Editing a nanobody against an exoglucanase/xylanase

The target is an exoglucanase/xylanase from Streptomycetaceae: MRPSYGTSVWQDGFTADVTVSDTGSSPVDGWKVAFALPSGQRITHAWNAAVSPASGSVTAGNAAHNASIAPGGQVSFGLQGTYSGSFTKPAPFSLNGTSCTTA

The starting binder is a nanobody, numbered sequentially: DVQLVESGGGLVQAGGSLGLSCAASGTIGRLIFMGWYRQAPGKQREMVATSFSDGYLYYADSAKGRFTISRDNAKNTVYLQMNSLKPEDTAVYYCNYKGQYSPSYFPHYWGQGTQVTVSS

Co-folded model of the target and the binder:
């Protein structure tokens, strides 16, 4: 599994577009994406996923409409958040308990 | 393409009020959010308020209690009512829009900005 984390960053705030690809041969039905937010970051809202907690080790679970990922397919969700200090991207990511290779 | 047209900026005295509006047109996707950012001279652009399609509203600490964001979905228009304005609110205010066009494509669009000047 390979995550993509594209960001737009402003003073004290950011949005992130997260894409997770199913590189395996089996479909995924129901997904949870886990990642560790860098210190000082806090999620204020999310779309296409239910995200909790708002900081630290975070899990994003599928919405009703995007629970299925075909083999070779992908799913995307988004975050809005705040940060203090320098902005950095989270790592590592996992999908349904399986660690993803980060770039 | 999405076009954002802002209006309502201008000069106002401290303690006064000003209403901003921003209409989105063009190829509108499924709305994720519309909102307002601002940039004062010599400062970075900062979040002010965001209205999400699911009803969640975000306000920066500097805006809470004074500013109200609202949206008219039929018109694809977002509003920012600014009350109790202070000279520190002087900035260019930018409308933004994020819409989803496919499962993995939800671009972010910006308006040209409208100037708000609060005199003491």
């Amino acid at each position: 599994m390979r995550p993509s984390y594209g960001t737009s960053v402003w003073q004290d705030g950011f949005t992130a577009d997260v894409t997770v690809s199913d590189t395996g041969s089996s479909p995924v039905d129901g997904w949870k994406v886990a990642f560790a937010l860098p210190s000082g970051q806090r999620i204020t809202h999310a779309w296409n996923a239910a995200v909790s907690p708002a900081s630290g080790s975070v899990t994003a679970g599928n919405a009703a409409h995007n629970a299925s990922i075909a083999p070779g397919g992908q799913v995307s969700f988004g975050l809005q958040g705040t940060y203090s200090g320098s902005f950095t991207k989270p790592a590592p990511f996992s999908l349904n308990g399986t660690s993803c290779t980060t770039a | 393409d999405v076009q954002l047209v802002e209006s309502g900026g201008g000069l106002v005295q401290a303690g006064g009020s000003l209403g901003l509006s921003c209409a989105a047109s063009g190829t509108i996707g499924r709305l994720i959010f519309m909102g307002w950012y601002r940039q004062a001279p010599g400062k970075q652009r900062e979040m002010v308020a965001t209205s999400f399609s699911d009803g969640y509203l975000y306000y920066a600490d500097s805006a809470k209690g004074r500013f109200t964001i609202s949206r008219d979905n039929a018109k694809n228009t977002v509003y920012l009512q600014m009350n109790s304005l202070k000279p520190e609110d002087t900035a260019v205010y930018y409308c933004n829009y994020k819409g989803q066009y496919s499962p993995s494509y939800f671009p972010h669009y910006w308006g040209q900005g409208t100037q708000v000047t609060v005199s003491s």

All structures and binding outcomes here are computer predictions, not measurements.

Might a mutant with glutamate in place of Tyr58, leucine in place of Pro103 and glutamine in place of Phe106 bind more poorly than the starting design? Prediction: No, it should bind better. In CDR2, Glu58 keeps tyrosine's packing against the target's Thr44 and adds hydrogen bonds to Thr44 and Gln80. In CDR3, Leu103 rests against the target's Asn66 and Val75 and pairs backbones with Ser76, which proline, lacking an amide hydrogen, only grazed. Gln106 trades some aromatic packing for hydrogen bonds to the target's Asp17, Trp47 and Phe77 backbone. Any of these gains could contribute, and all three edits enter the working design.

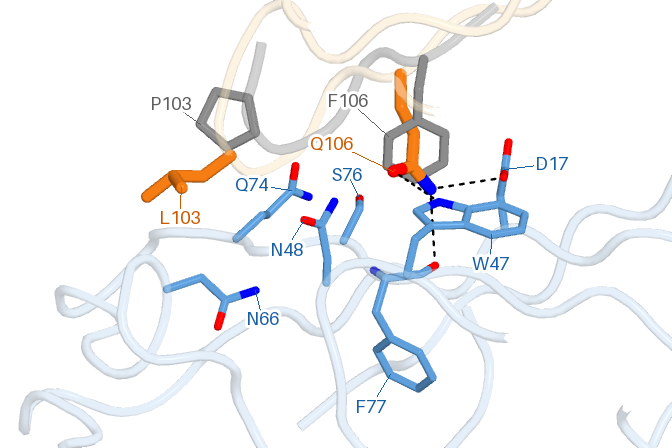
Gln106 and Leu103 near the target's Asp17, Trp47, Ser76 and Phe77, with old side chains gray, new ones orange and target residues blue. Only one of the repeated predictions is pictured each time, with dashes for its possible hydrogen bonds; the text follows the consensus of the predictions, so the two can differ.

Does putting tyrosine in place of both Phe33 and Phe52, with methionine in place of Tyr56, reduce predicted affinity? Prediction: Yes, it does. Tyr33, in CDR1, still lies against the target's Trp47, and Tyr52 exchanges packing on Gln80 for a hydrogen bond. Met56 still meets the target's His45 but, without a hydroxyl, loses the bond to the Thr44 backbone. The cost cannot be assigned to one edit.

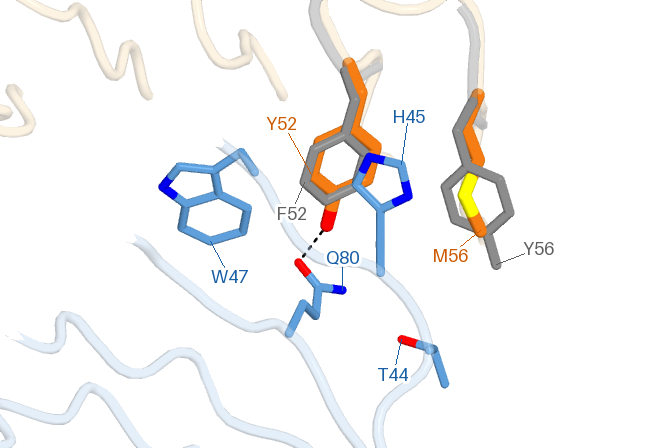
Tyr52 and Met56 beside the target's Thr44, His45, Trp47 and Gln80.

Is the mutant with serine in place of both Thr50 and Asp54 an improvement over the working design? Prediction: No, it is a step backward. Ser50 skims the target's Gln80 as threonine did, and Ser54 keeps the hydrogen bond to His45. The contacts leave the loss unexplained, though a neutral serine may partner histidine less well than aspartate.

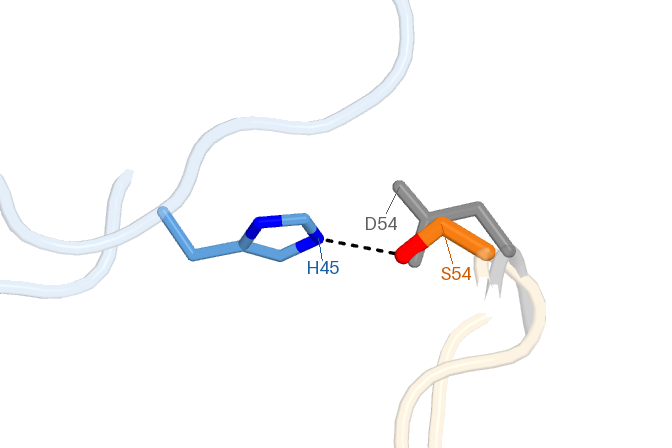
Ser54 beside the target's His45.

Might glutamine in place of Thr50 be expected to weaken binding? Prediction: No, binding should strengthen. Threonine hardly reaches the target's Gln80, whereas the longer glutamine hydrogen bonds to it, probably explaining the gain. The binder's Arg45 also bonds backbone to backbone with the target's Gln11, while Tyr56 loses its bond to the target's Thr44. Gln50 joins the working design.

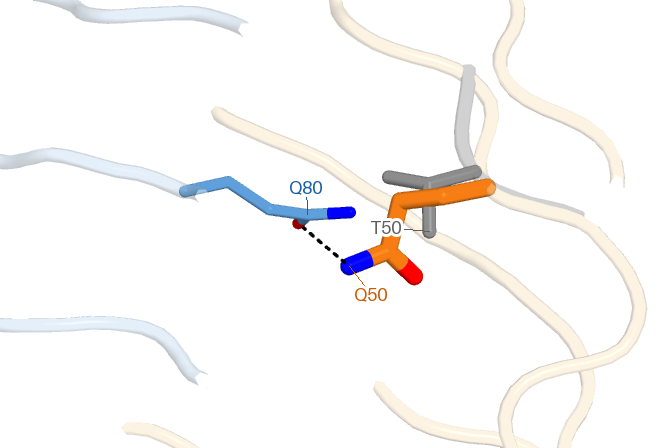
Gln50 beside the target's Gln80.

Does tyrosine in place of both Phe33 and Phe52, with nothing else changed, lower predicted affinity? Prediction: Yes, sharply, and no reliable binding position emerges. The two phenylalanines flank the target's Trp47, with Phe33 also touching Thr15 and Phe52 touching His45 and Gln80. An added hydroxyl may be hard to accommodate at one or both sites.

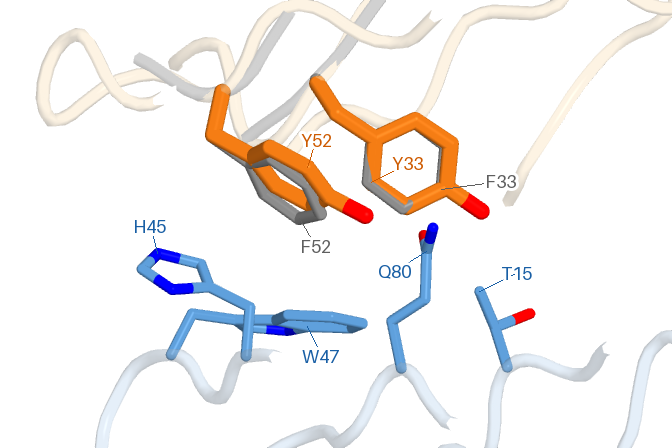
Tyr52 and Tyr33, laid onto the earlier design's pose, with the target's Thr15, His45, Trp47 and Gln80.

Does proline in place of Asp54, with isoleucine in place of Tyr56, improve on the working design? Prediction: No, it is a large step backward. Ile56 still leans on the target's His45, but Pro54 gives up aspartate's hydrogen bond to that residue and may distort CDR2. Farther away, the binder's Gln106 loses its bond to the target's Asp17.

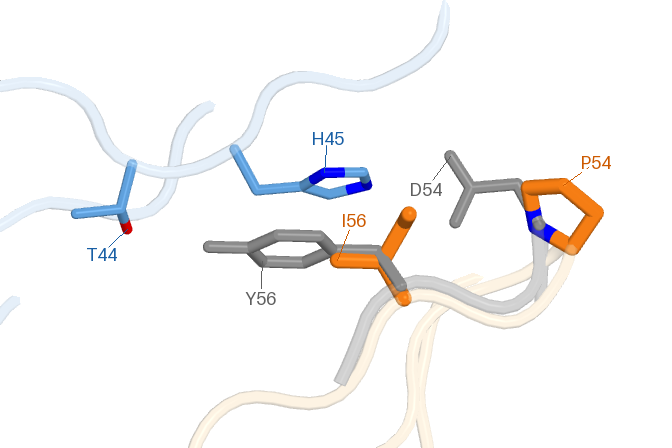
Ile56 and Pro54 near the target's Thr44 and His45.

Might phenylalanine in place of Ile32, glutamine in place of Glu58 and histidine in place of Gln106 give poorer binding? Prediction: Yes, far poorer, with no dependable model of the complex. Ile32 and Gln106 both contacted the target's Trp47, where rings may fit badly, and Gln58 removes the charge beside Thr44 and Gln80. Which change matters most is unknown.

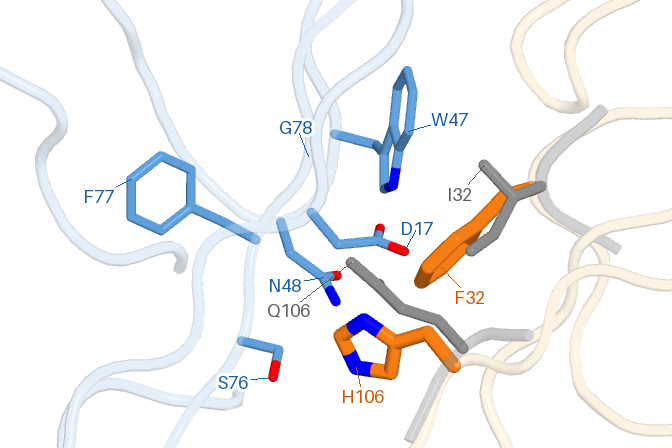
His106 and Phe32 with the target's Asp17, Trp47, Ser76 and Phe77.

Does arginine in place of Tyr56, with threonine in place of Lys98, reduce predicted affinity? Prediction: Yes, greatly. Arg56 adds hydrogen bonds to the target's His45 and Thr44 backbone. However, the short, neutral Thr98 in CDR3 loses lysine's salt bridge to the target's Asp17 and its packing on Trp47. That is a plausible cause, although the binder's His108 now reaches Asp17 and Glu58 also loses hold of the target's Thr44.

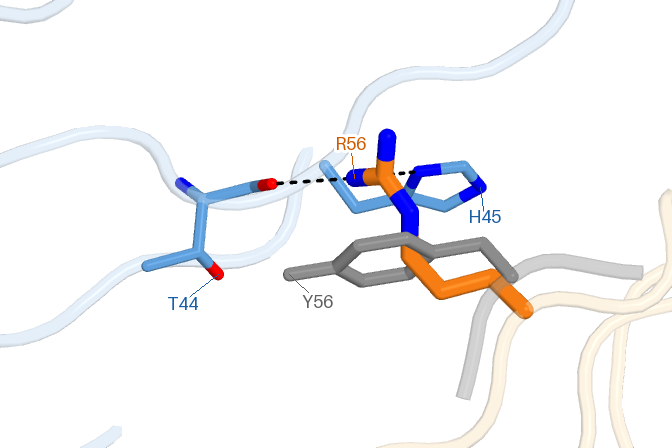
Arg56 beside the target's Thr44 and His45.

Is phenylalanine in place of Glu58 an improvement for binding? Prediction: No, it is a setback. The ring cannot reproduce glutamate's hydrogen bonds to the target's Thr44 and Gln80, and merely brushes Gln80. The binder's Gln106 also loses its bonds to the target's Asp17 and Trp47. This single edit suggests that position 58 benefits from a hydrogen bond acceptor.

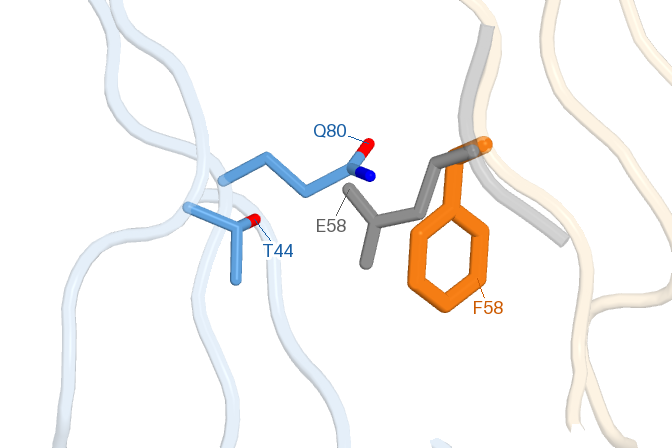
Phe58 beside the target's Thr44 and Gln80.

Might the mutant with isoleucine in place of Leu57 and arginine in place of Tyr105 bind more poorly? Prediction: No, better binding is expected. Neither position, in CDR2 and CDR3 respectively, touches the target consistently before or after. The binder's Tyr56 regains its bond to the target's Thr44 backbone, so the benefit may come indirectly through loop shape. Both edits pass into the working design.

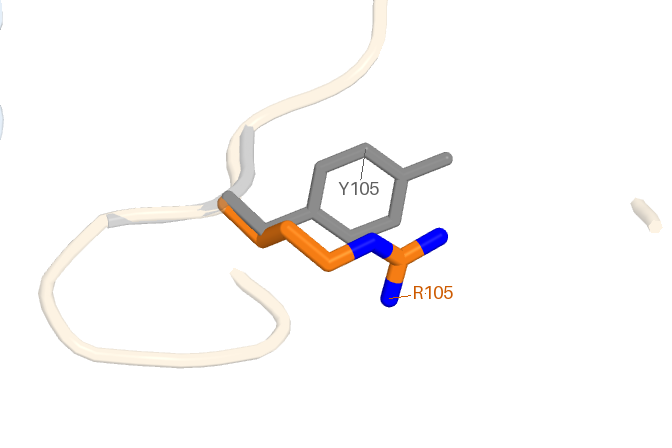
Arg105, with no target residue close enough to be drawn.

Does arginine in place of Gln106 lower predicted affinity? Prediction: Yes, it does. Arginine finds hydrogen bonds to the target's Thr19 and Val18 backbone and keeps the one to Phe77, but loses those to Asp17 and Trp47, forming no salt bridge. The binder's Leu103 also loses its backbone pairing with the target's Ser76, suggesting that the longer side chain unsettles CDR3.

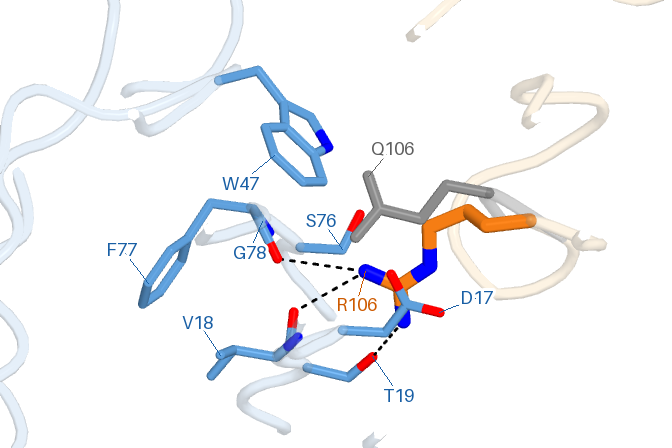
Arg106 among the target's Asp17, Val18, Thr19, Trp47 and Phe77.

Is the mutant with threonine in place of Ile32, lysine in place of Glu58 and glycine in place of Ser104 an improvement? Prediction: No, it falls far behind, and its placement on the target is uncertain. Threonine offers less nonpolar surface to the target's Trp47, lysine cannot accept glutamate's hydrogen bonds, and glycine removes the side chain that lay against the target's Gln74 and Val75. Each could contribute.

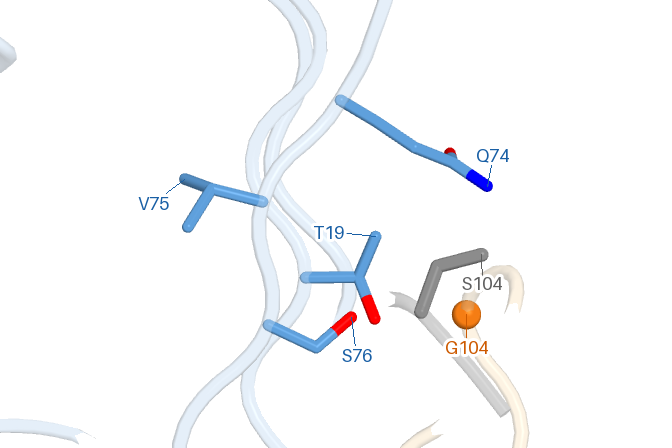
Gly104 near the target's Gln74, Val75 and Ser76.

Might threonine in place of Gln50, phenylalanine in place of Tyr56 and alanine in place of Ser104 weaken binding? Prediction: Yes, weaker binding is expected. Thr50 gives up the hydrogen bond to the target's Gln80, and Phe56 stays against His45 but loses the bond to the Thr44 backbone. Ala104 preserves serine's contacts, so the CDR2 edits are the likelier causes.

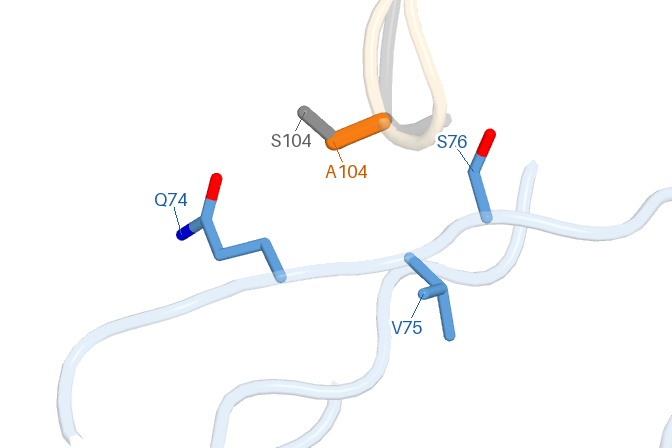
Ala104 beside the target's Gln74, Val75 and Ser76.

Does histidine in place of Glu58, with tyrosine in place of Gln100, reduce predicted affinity? Prediction: Yes, by a wide margin. His58 bonds to the target's Gln80 but no longer engages Thr44. Tyr100, in CDR3, loses glutamine's hydrogen bond to the target's Asn48, and nearby Leu103 loses its backbone pairing with Ser76. Both loops seem to suffer.

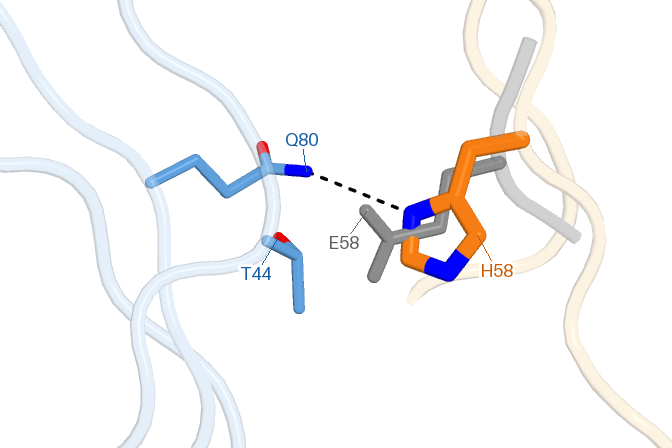
His58 beside the target's Thr44 and Gln80.

Do lysine in place of Tyr56, aspartate in place of Glu58 and arginine in place of Ser104 improve on the working design? Prediction: No, they set it far back. Lys56 keeps contact with the target's His45 and Asp58 with Gln80, but both lose Thr44, aspartate perhaps being too short to span two partners. The bulky Arg104 still meets the target's Gln74 and Ser76 but leaves Val75.

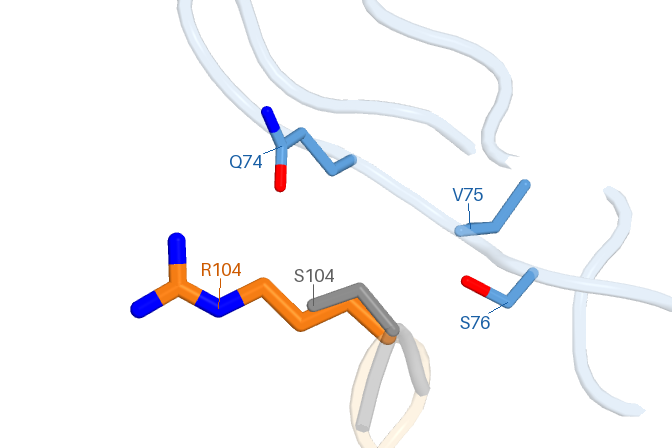
Arg104 near the target's Gln74, Val75 and Ser76.

Might alanine in place of Asp54, with asparagine in place of Leu103, give poorer binding? Prediction: Yes, much poorer. Alanine's methyl group cannot hydrogen bond to the target's His45. Asn103 keeps the backbone pairing with the target's Ser76 but loses leucine's hydrophobic contact with Val75. Either loss, or both, may be responsible.

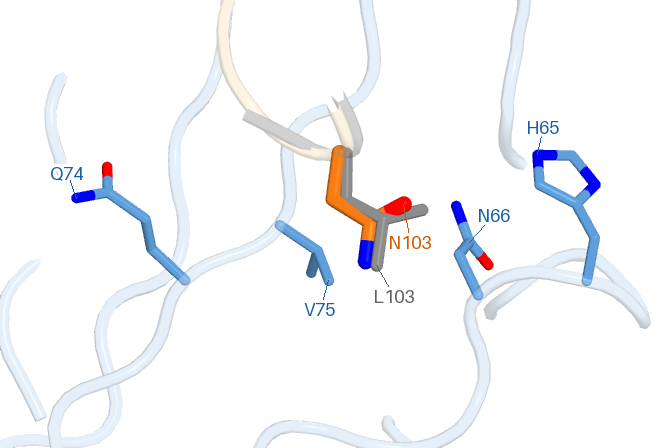
Asn103 near the target's His65, Asn66, Gln74 and Val75.

Does alanine in place of Ser104, on its own, lower predicted affinity? Prediction: No, it stays about the same. Alanine fits against the target's Gln74 and Val75 as serine does, and the bond to Ser76 comes from the binder's backbone. The hydroxyl appears dispensable, which supports blaming the CDR2 edits in the earlier Ala104 mutant. The working design keeps serine.

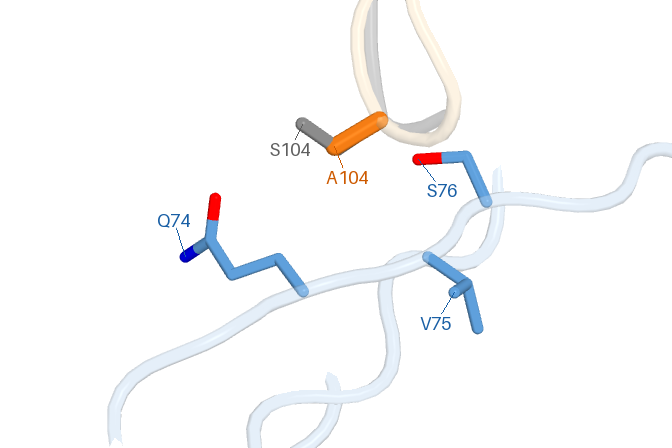
Ala104 with the target's Gln74, Val75 and Ser76.

Is the mutant with histidine in place of Tyr56 and aspartate in place of Leu103 an improvement? Prediction: No, it is a step backward. His56 sits against the target's His45 without bonding to the Thr44 backbone. Asp103 still pairs backbones with the target's Ser76 but loses Val75, a nonpolar neighbor that probably suits a charged side chain poorly.

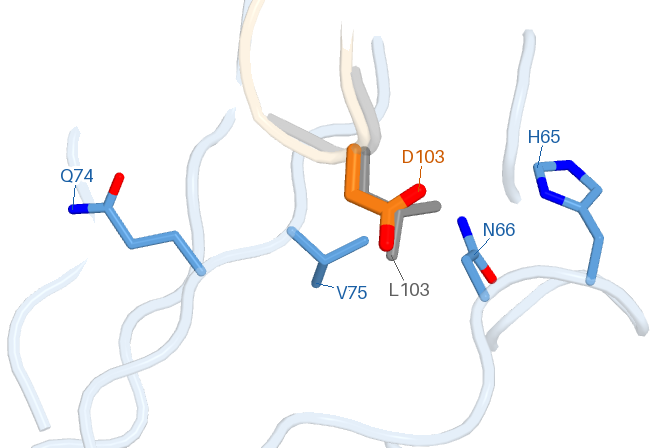
Asp103 near the target's His65, Asn66, Gln74 and Val75.

The best design overall carries Gln50, Ile57, Glu58, Leu103, Arg105 and Gln106. It is predicted to bind far better than the starting nanobody, with a confidently modelled interface.

Its sequence is: DVQLVESGGGLVQAGGSLGLSCAASGTIGRLIFMGWYRQAPGKQREMVAQSFSDGYIEYADSAKGRFTISRDNAKNTVYLQMNSLKPEDTAVYYCNYKGQYSLSRQPHYWGQGTQVTVSS

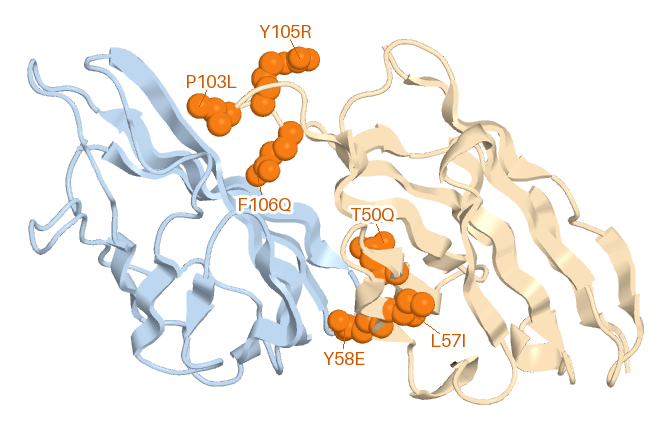
The whole final complex, with the target pale blue, the binder pale orange and side chains that differ from the start as orange spheres.

What does this target want from a binder? The predictions favor nonpolar side chains around its Trp47, supplied by the binder's Ile32, Phe33 and Phe52, while framework residues Tyr37 and Met47 cover its Trp10. In CDR2 they favor polar groups with enough reach: Gln50 for the target's Gln80, Glu58 for Thr44 and Gln80, Asp54 for His45, and Tyr56 for His45 and the Thr44 backbone.

In CDR3 they favor Lys98 opposite the target's Asp17, Gln100 beside Asn48, and Gln106 linking Asp17, Trp47 and the Phe77 backbone. Binder position 103 appears to need a hydrophobic side chain against the target's Val75, with its backbone paired to Ser76, and serine or alanine serves at 104.

The predictions discourage phenylalanine at binder position 58, arginine at 106, and tyrosines at 33 and 52 together. Removing the charge at 54 or 98, or making 103 polar, also looks unfavorable, though those edits were only tried alongside others.